Target, ribosome hibernation promoting factor: MQINLTGHHVDITEPLRGYVDTKFARLERHLDHVINAHVILSVEKLRQKAEATLLINGTSVFADAVHEDMYAAIDGLVDKLDRQVIKYKEKRQSYRGGKGVTESDSDDESLAN

Starting binder, a nanobody: EVQLLESGGGEVQPGGSLRLSCAASGFDINSKSIHWYRQAPGKQREWVSTIPPSPDTLYAESVKGRFTISRDNAKNTLYLQMSSLRAEDTAVYYCARDRGLYIPSFVWGQGTLVTVKP

The two are predicted to dock like this:
């Protein structure tokens, strides 16, 4: 997994980078393909915000989380992404050679396809 | 007022052990990420270990397997258990908390000196 990590008014310290790398490695276990992640850590007033976009085989997945502590914000972010990545993997594995399953369960094109 | 007070430093032989303490006041130690940093004479401060609100602890490569970070929520105290100490571990050890404000900065303790002598 290729992780592009940016701080907006946040110093990207060695422990922050290590924490992001370690937590995002869990997401890669659900996927057979190399993916890219764009992660932004920022401060919004008195809240720490972690947000990311995952690029998986031409599809993008976005989540964010806020907390008083940045490491906890990263935990919340990864939990949200993990749920989305699991759903993506399950739908692709169970629906081969046809249209992807989406939130609307339509035969037509969807954002998940 | 947020304050951090380190203790437990001293002289030790190579291969020896020490446990450092960081007593916190003005906040609950289980609600924030707390760090250990160290500074050898003439060097910049370097990161040693971090304990976030979750139990997923982090270590610098140079101390991994030798140092263990922990906390005691009842005493509001952070610990660094150091073992297999080496001469290069000689430094002033600081605990630190992120201020969490718009300008990223740390609240630092005063430090405790660890000396590893031959």
């Amino acid at each position: 997994m290729q992780i592009n990590l940016t701080g907006h008014h946040v110093d990207i310290t060695e422990p922050l980078r290590g924490y992001v790398d370690t937590k995002f490695a869990r997401l890669e276990r659900h996927l057979d393909h190399v993916i890219n992640a764009h992660v932004i850590l920022s401060v919004e007033k008195l809240r720490q915000k972690a947000e990311a976009t995952l690029l998986i085989n031409g599809t993008s997945v976005f989540a964010d989380a806020v907390h008083e502590d940045m490491y906890a914000a990263i935990d919340g972010l990864v939990d949200k992404l993990d749920r989305q990545v699991i759903k993506y993997k399950e739908k692709r594995q169970s629906y081969r050679g046809g249209k992807g399953v989406t939130e609307s369960d339509s035969d037509d094109e969807s954002l998940a396809n | 007022e947020v304050q951090l007070l380190e203790s437990g430093g001293g002289e030790v032989q190579p291969g020896g052990s020490l446990r450092l303490s960081c007593a916190a006041s003005g906040f609950d130690i289980n609600s924030k990420s707390i760090h250990w940093y160290r500074q050898a004479p003439g060097k910049q401060r370097e990161w040693v270990s971090t304990i976030p609100p979750s139990p997923d602890t982090l270590y610098a490569e140079s101390v991994k397997g030798r140092f263990t970070i922990s906390r005691d929520n009842a005493k509001n105290t952070l610990y660094l258990q150091m073992s297999s100490l080496r001469a290069e571990d000689t430094a002033v050890y600081y605990c630190a908390r992120d201020r969490g404000l718009y300008i990223p900065s740390f609240v630092w303790g005063q430090g405790t000196l660890v000396t590893v002598k031959p």

The site combines a helical surface around target Pro15, Tyr19 and Tyr71, a basic patch at Lys23 and Arg26, and an acidic loop at Glu68 and Asp69. The binder approaches with its three binding loops, CDR1 to CDR3, and part of its framework. Numbering is sequential along each chain, not by an antibody scheme.

All structures and binding effects here are computed, and none has been tested experimentally. Each step alters the incumbent, the best design so far, and every substitution is in the binder.

Does Ser33Met + Ser54Phe, in CDR1 and CDR2, make a better binder than the starting design?

Result: No, it is predicted to be far poorer. Originally Ser33 hydrogen-bonds to target Asp69 and Ser54 to target Tyr19, but the variant cannot be placed reliably. The bulkier side chains may crowd the interface, though neither can be blamed alone.

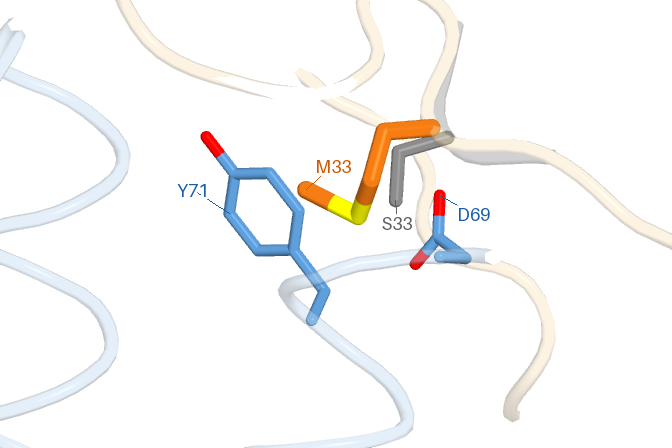
Ser33Met laid onto the earlier pose near target Asp69 and Tyr71, with the old side chain gray, the new orange and target residues blue. Dashes in these pictures mark polar contacts in a single prediction; a bond that most other predictions lack is treated as absent in the text.

Does Leu58Val, in CDR2, enhance binding?

Result: No, it sharply reduces predicted binding. Leu58 rests against target Pro15 and Tyr19, whereas valine yields no dependable pose. The shorter side chain probably fills this hydrophobic patch poorly.

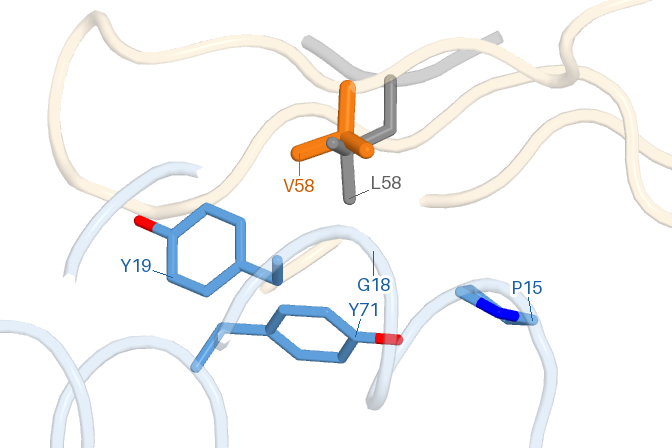
Leu58Val near target Pro15, Gly18, Tyr19 and Tyr71.

What is the verdict on Ser33Ala: tighter, looser or the same?

Result: Tighter, as modelled, and it becomes the incumbent. Alanine gives up the side-chain hydrogen bond to target Asp69 but keeps the backbone one and still lies against target Tyr71. Binder Tyr102 loses contact with target His9. A small nonpolar group may suit the Tyr71 ring better than a hydroxyl, which is costly to strip of water.

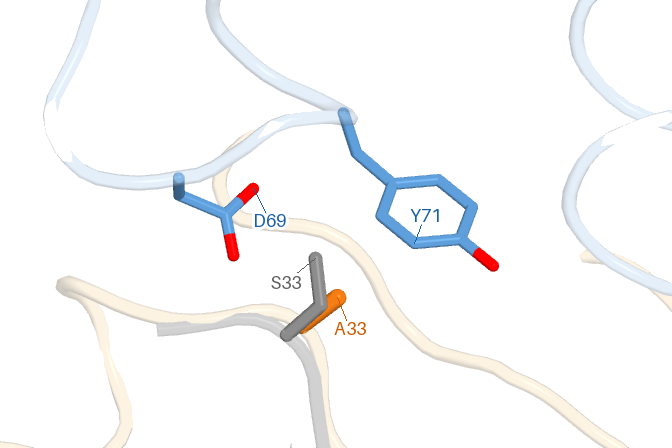
Ser33Ala near target Asp69 and Tyr71.

Would you expect Lys32Tyr, in CDR1, to loosen the binder's hold?

Result: Yes, the computed hold loosens. Lysine hydrogen-bonds to the backbone of target Glu68 and leans on Asp69. Tyrosine here only grazes them, which plausibly explains the loss.

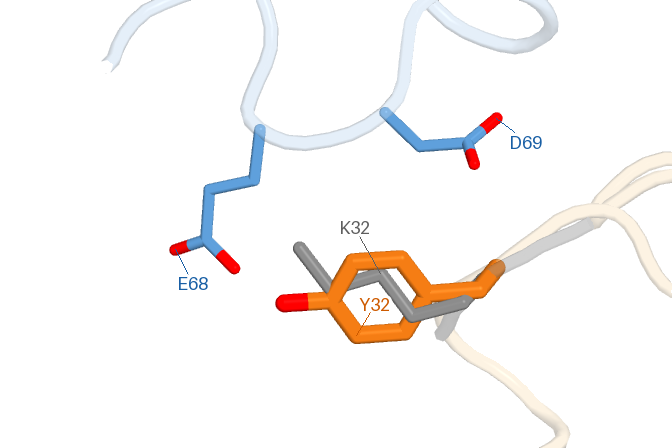
Lys32Tyr near target Glu68 and Asp69.

If Leu58Ile were built, would it beat the incumbent?

Result: Probably not; they are predicted to be about even, and leucine stays. Isoleucine loses target Gly18 but still covers Pro15 and Tyr19, which appears to be enough.

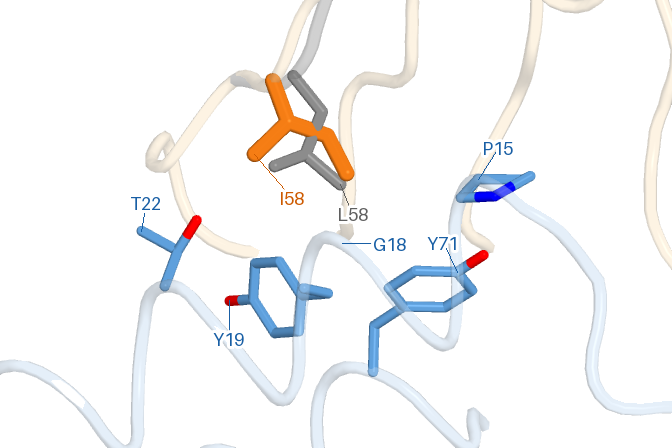
Leu58Ile near target Pro15, Gly18 and Tyr19.

Does Asp56Gln, in CDR2, improve, impair or maintain binding?

Result: It is expected to impair it. Aspartate forms salt bridges with target Lys23 and Arg26, despite the like charge of target Asp75 nearby. Neutral glutamine instead rests against target Tyr19, Thr22 and Lys23, apparently a poor exchange for charge pairing.

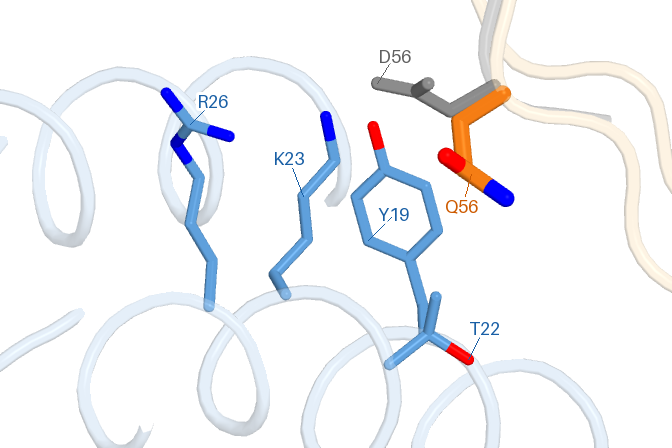
Asp56Gln near target Tyr19, Thr22, Lys23 and Arg26.

Is Pro55Gly + Leu58Val, both in CDR2, a better binder than the incumbent?

Result: No, it is predicted to be poorer. Position 55 makes no lasting contact either way. Val58 keeps target Tyr19 but trades Pro15 and Gly18 for Thr22. Binder Tyr37 and Tyr102 pick up target Pro15 and Val43, respectively, while Ala33 loses its backbone bond to target Asp69, suggesting that the binder shifts.

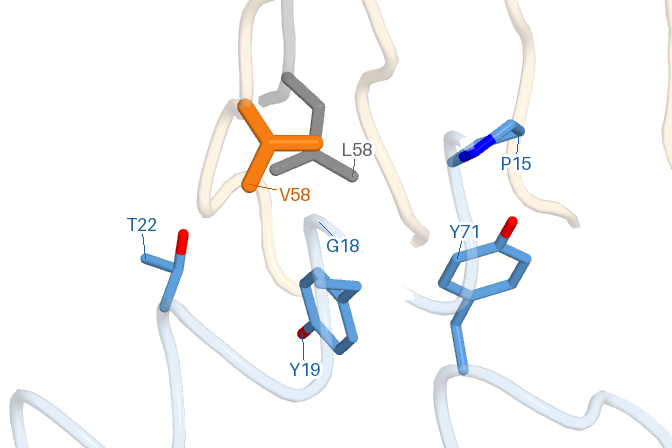
Leu58Val near target Pro15, Gly18, Tyr19 and Thr22.

Does Lys32Tyr + Asp98Glu, in CDR1 and CDR3, enhance binding?

Result: Yes, it enhances predicted binding, and both are carried forward. Tyr32 now hydrogen-bonds to target Glu68 and lies against Glu68 and Asp69, while binder Pro104 gains contact with target Asp11. Since Lys32Tyr alone loses to the same incumbent, Glu98 makes the difference in this pairing. Its effect may be indirect, because either acid at 98 only brushes target Tyr71.

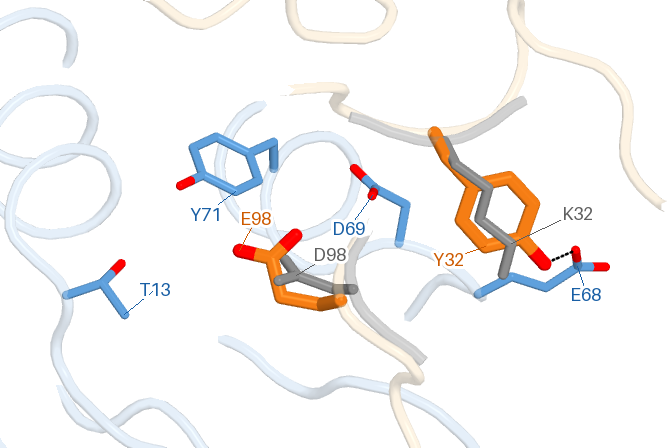
Lys32Tyr + Asp98Glu near target Thr13, Glu68, Asp69 and Tyr71.

Is binding tighter, looser or the same with Thr50Val, in CDR2?

Result: Looser, as modelled. Both residues only skim target Pro15 and Tyr71, so local contacts do not explain it. Farther away, binder Ile103 and Pro104 lose target Val10 and Asp11, which may contribute.

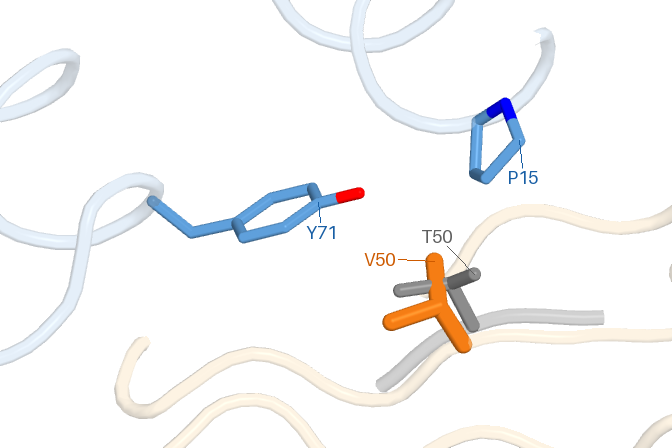
Thr50Val near target Pro15 and Tyr71.

Would Ser54Pro loosen the binder's hold?

Result: Yes, the predicted hold loosens greatly. The hydrogen bond to target Tyr19 gives way to simple contact with target Asp75. Proline cannot donate a hydrogen bond and may also distort CDR2.

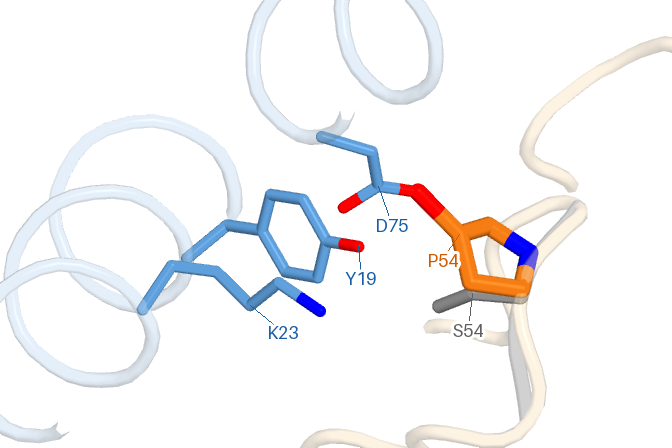
Ser54Pro near target Tyr19, Lys23 and Asp75.

Assuming Tyr32Asn were built, would it beat the incumbent?

Result: Probably not; it is predicted to fall short. Asparagine loses the hydrogen bond and packing at target Glu68 and hardly reaches Asp69. It seems too short to stand in for tyrosine.

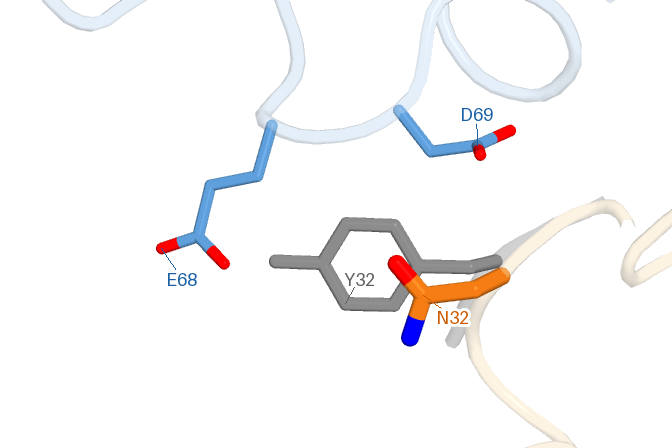
Tyr32Asn near target Glu68 and Asp69.

Is Ser31Arg, in CDR1, likely to improve, impair or maintain binding?

Result: It roughly maintains computed binding and is not kept. Serine grazes target His67 and Asp69, while arginine forms a salt bridge with target Glu68. The cost of ordering and dehydrating a long side chain may cancel that attraction.

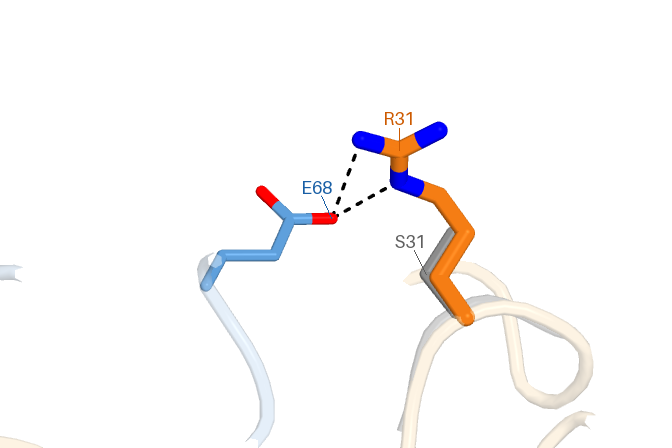
Ser31Arg near target Glu68.

Does Leu101Val, in CDR3, make a better binder?

Result: No, the two are predicted to be on par, so leucine stays. Both meet target Leu46, a hydrophobic contact that seems to tolerate a shorter side chain.

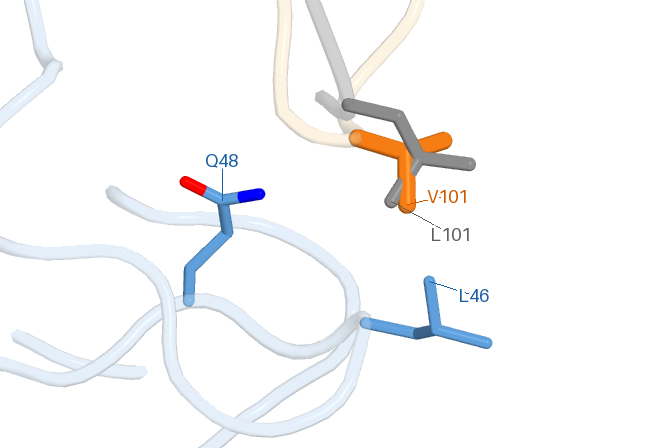
Leu101Val near target Leu46 and Gln48.

Does Ser31Gly enhance binding?

Result: No, modelled binding is essentially unaltered, and serine stays. Glycine retains only a faint touch on target Asp69. Together with the arginine result, this suggests that position 31 contributes little.

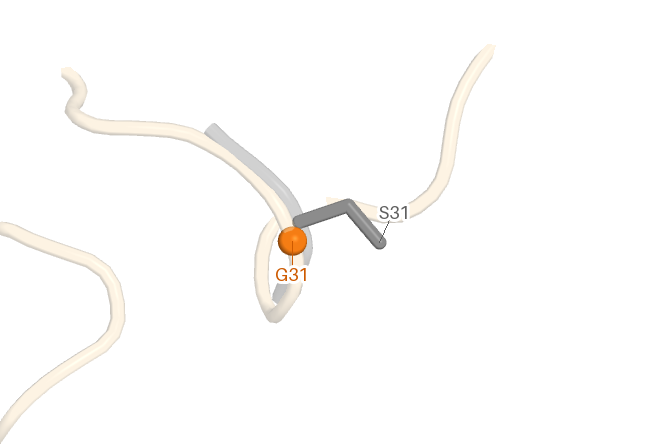
Ser31Gly, with no target residue close enough to draw.

What is the verdict on Asp56Ile: tighter, looser or the same?

Result: Much looser, by prediction. Isoleucine lies against target Tyr19, Thr22 and Arg26 but forfeits the salt bridges to Lys23 and Arg26. As with glutamine, added packing does not appear to replace the negative charge.

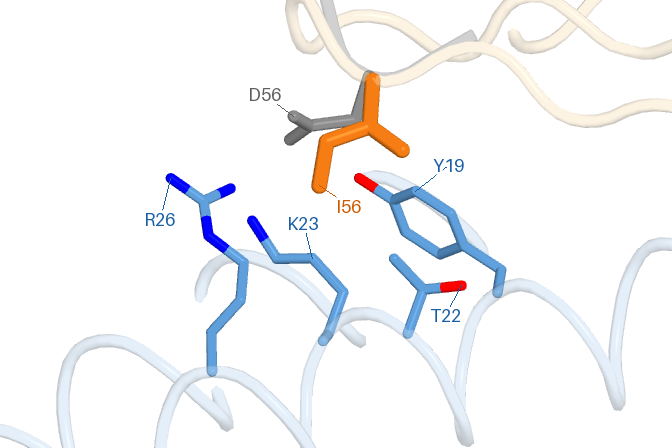
Asp56Ile near target Tyr19, Thr22, Lys23 and Arg26.

Would you expect Ile103Pro, in CDR3, to loosen the hold?

Result: No, it tightens the predicted hold and joins the incumbent. Isoleucine touches target Val10, whereas proline has no lasting contact, but neighbouring binder Tyr102 regains target His9. Proline may stiffen the loop in a useful shape.

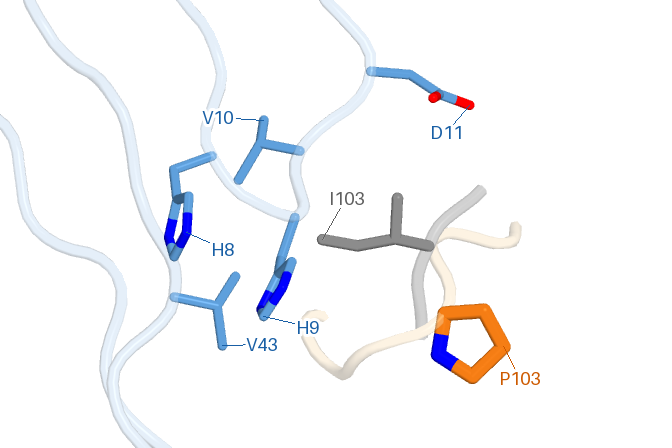
Ile103Pro near target His9, Val10 and Asp11.

If Glu98Ile were built, would it beat the incumbent?

Result: Probably not; it is predicted to fall far short. Glutamate only brushes target Tyr71, and isoleucine only brushes target Gln48 and Asp69. Elsewhere, binder Gly100 loses its backbone hydrogen bond to target Gln48, and binder His35 and Pro104 lose target Pro15 and Asp11, although binder Asp56 gains target Tyr19. Glu98 may therefore help position CDR3.

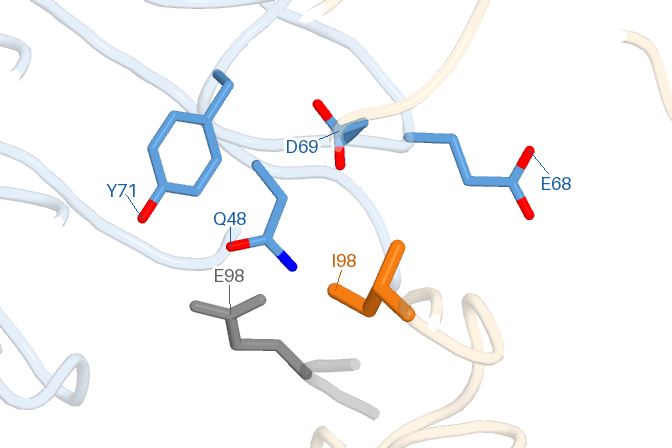
Glu98Ile near target Gln48, Asp69 and Tyr71.

Does Leu58Val + Glu98Val improve, impair or maintain binding?

Result: It is expected to impair it severely. No trustworthy pose emerges, so the fate of the packing on target Pro15, Gly18 and Tyr19 is unknown. Earlier steps make both substitutions suspect, but their shares cannot be separated.

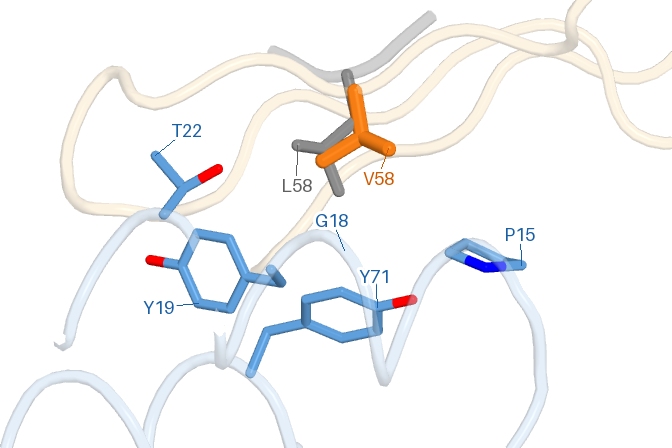
Leu58Val near target Pro15, Gly18 and Tyr19.

The best design overall carries Lys32Tyr + Ser33Ala + Asp98Glu + Ile103Pro. It is predicted to bind far better than the start, with a confidently modelled interface.

Final binder: EVQLLESGGGEVQPGGSLRLSCAASGFDINSYAIHWYRQAPGKQREWVSTIPPSPDTLYAESVKGRFTISRDNAKNTLYLQMSSLRAEDTAVYYCARERGLYPPSFVWGQGTLVTVKP

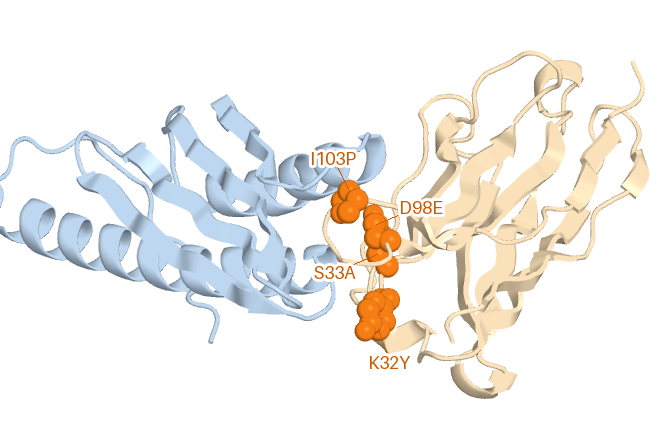
The whole final complex, target pale blue and binder pale orange, with side chains that differ from the start as orange spheres.

What, then, does this target want from a binder? On its helical surface, the predictions favor a small alanine at binder position 33 against Tyr71, a serine at 54 bonding to Tyr19, and leucine or isoleucine at 58 covering Pro15 and Tyr19. They favor aspartate at 56 facing target Lys23 and Arg26, and tyrosine at 32 against target Glu68 and Asp69, provided glutamate accompanies it at 98. Binder Glu98 and Pro103 seem to help through loop shape, while positions 31 and 101 tolerate the substitutions tried.

The same predictions argue against valine at binder position 50 or 58, proline at 54, asparagine at 32, a neutral residue at 56, a branched hydrophobic one at 98, and bulk at 33 and 54 together.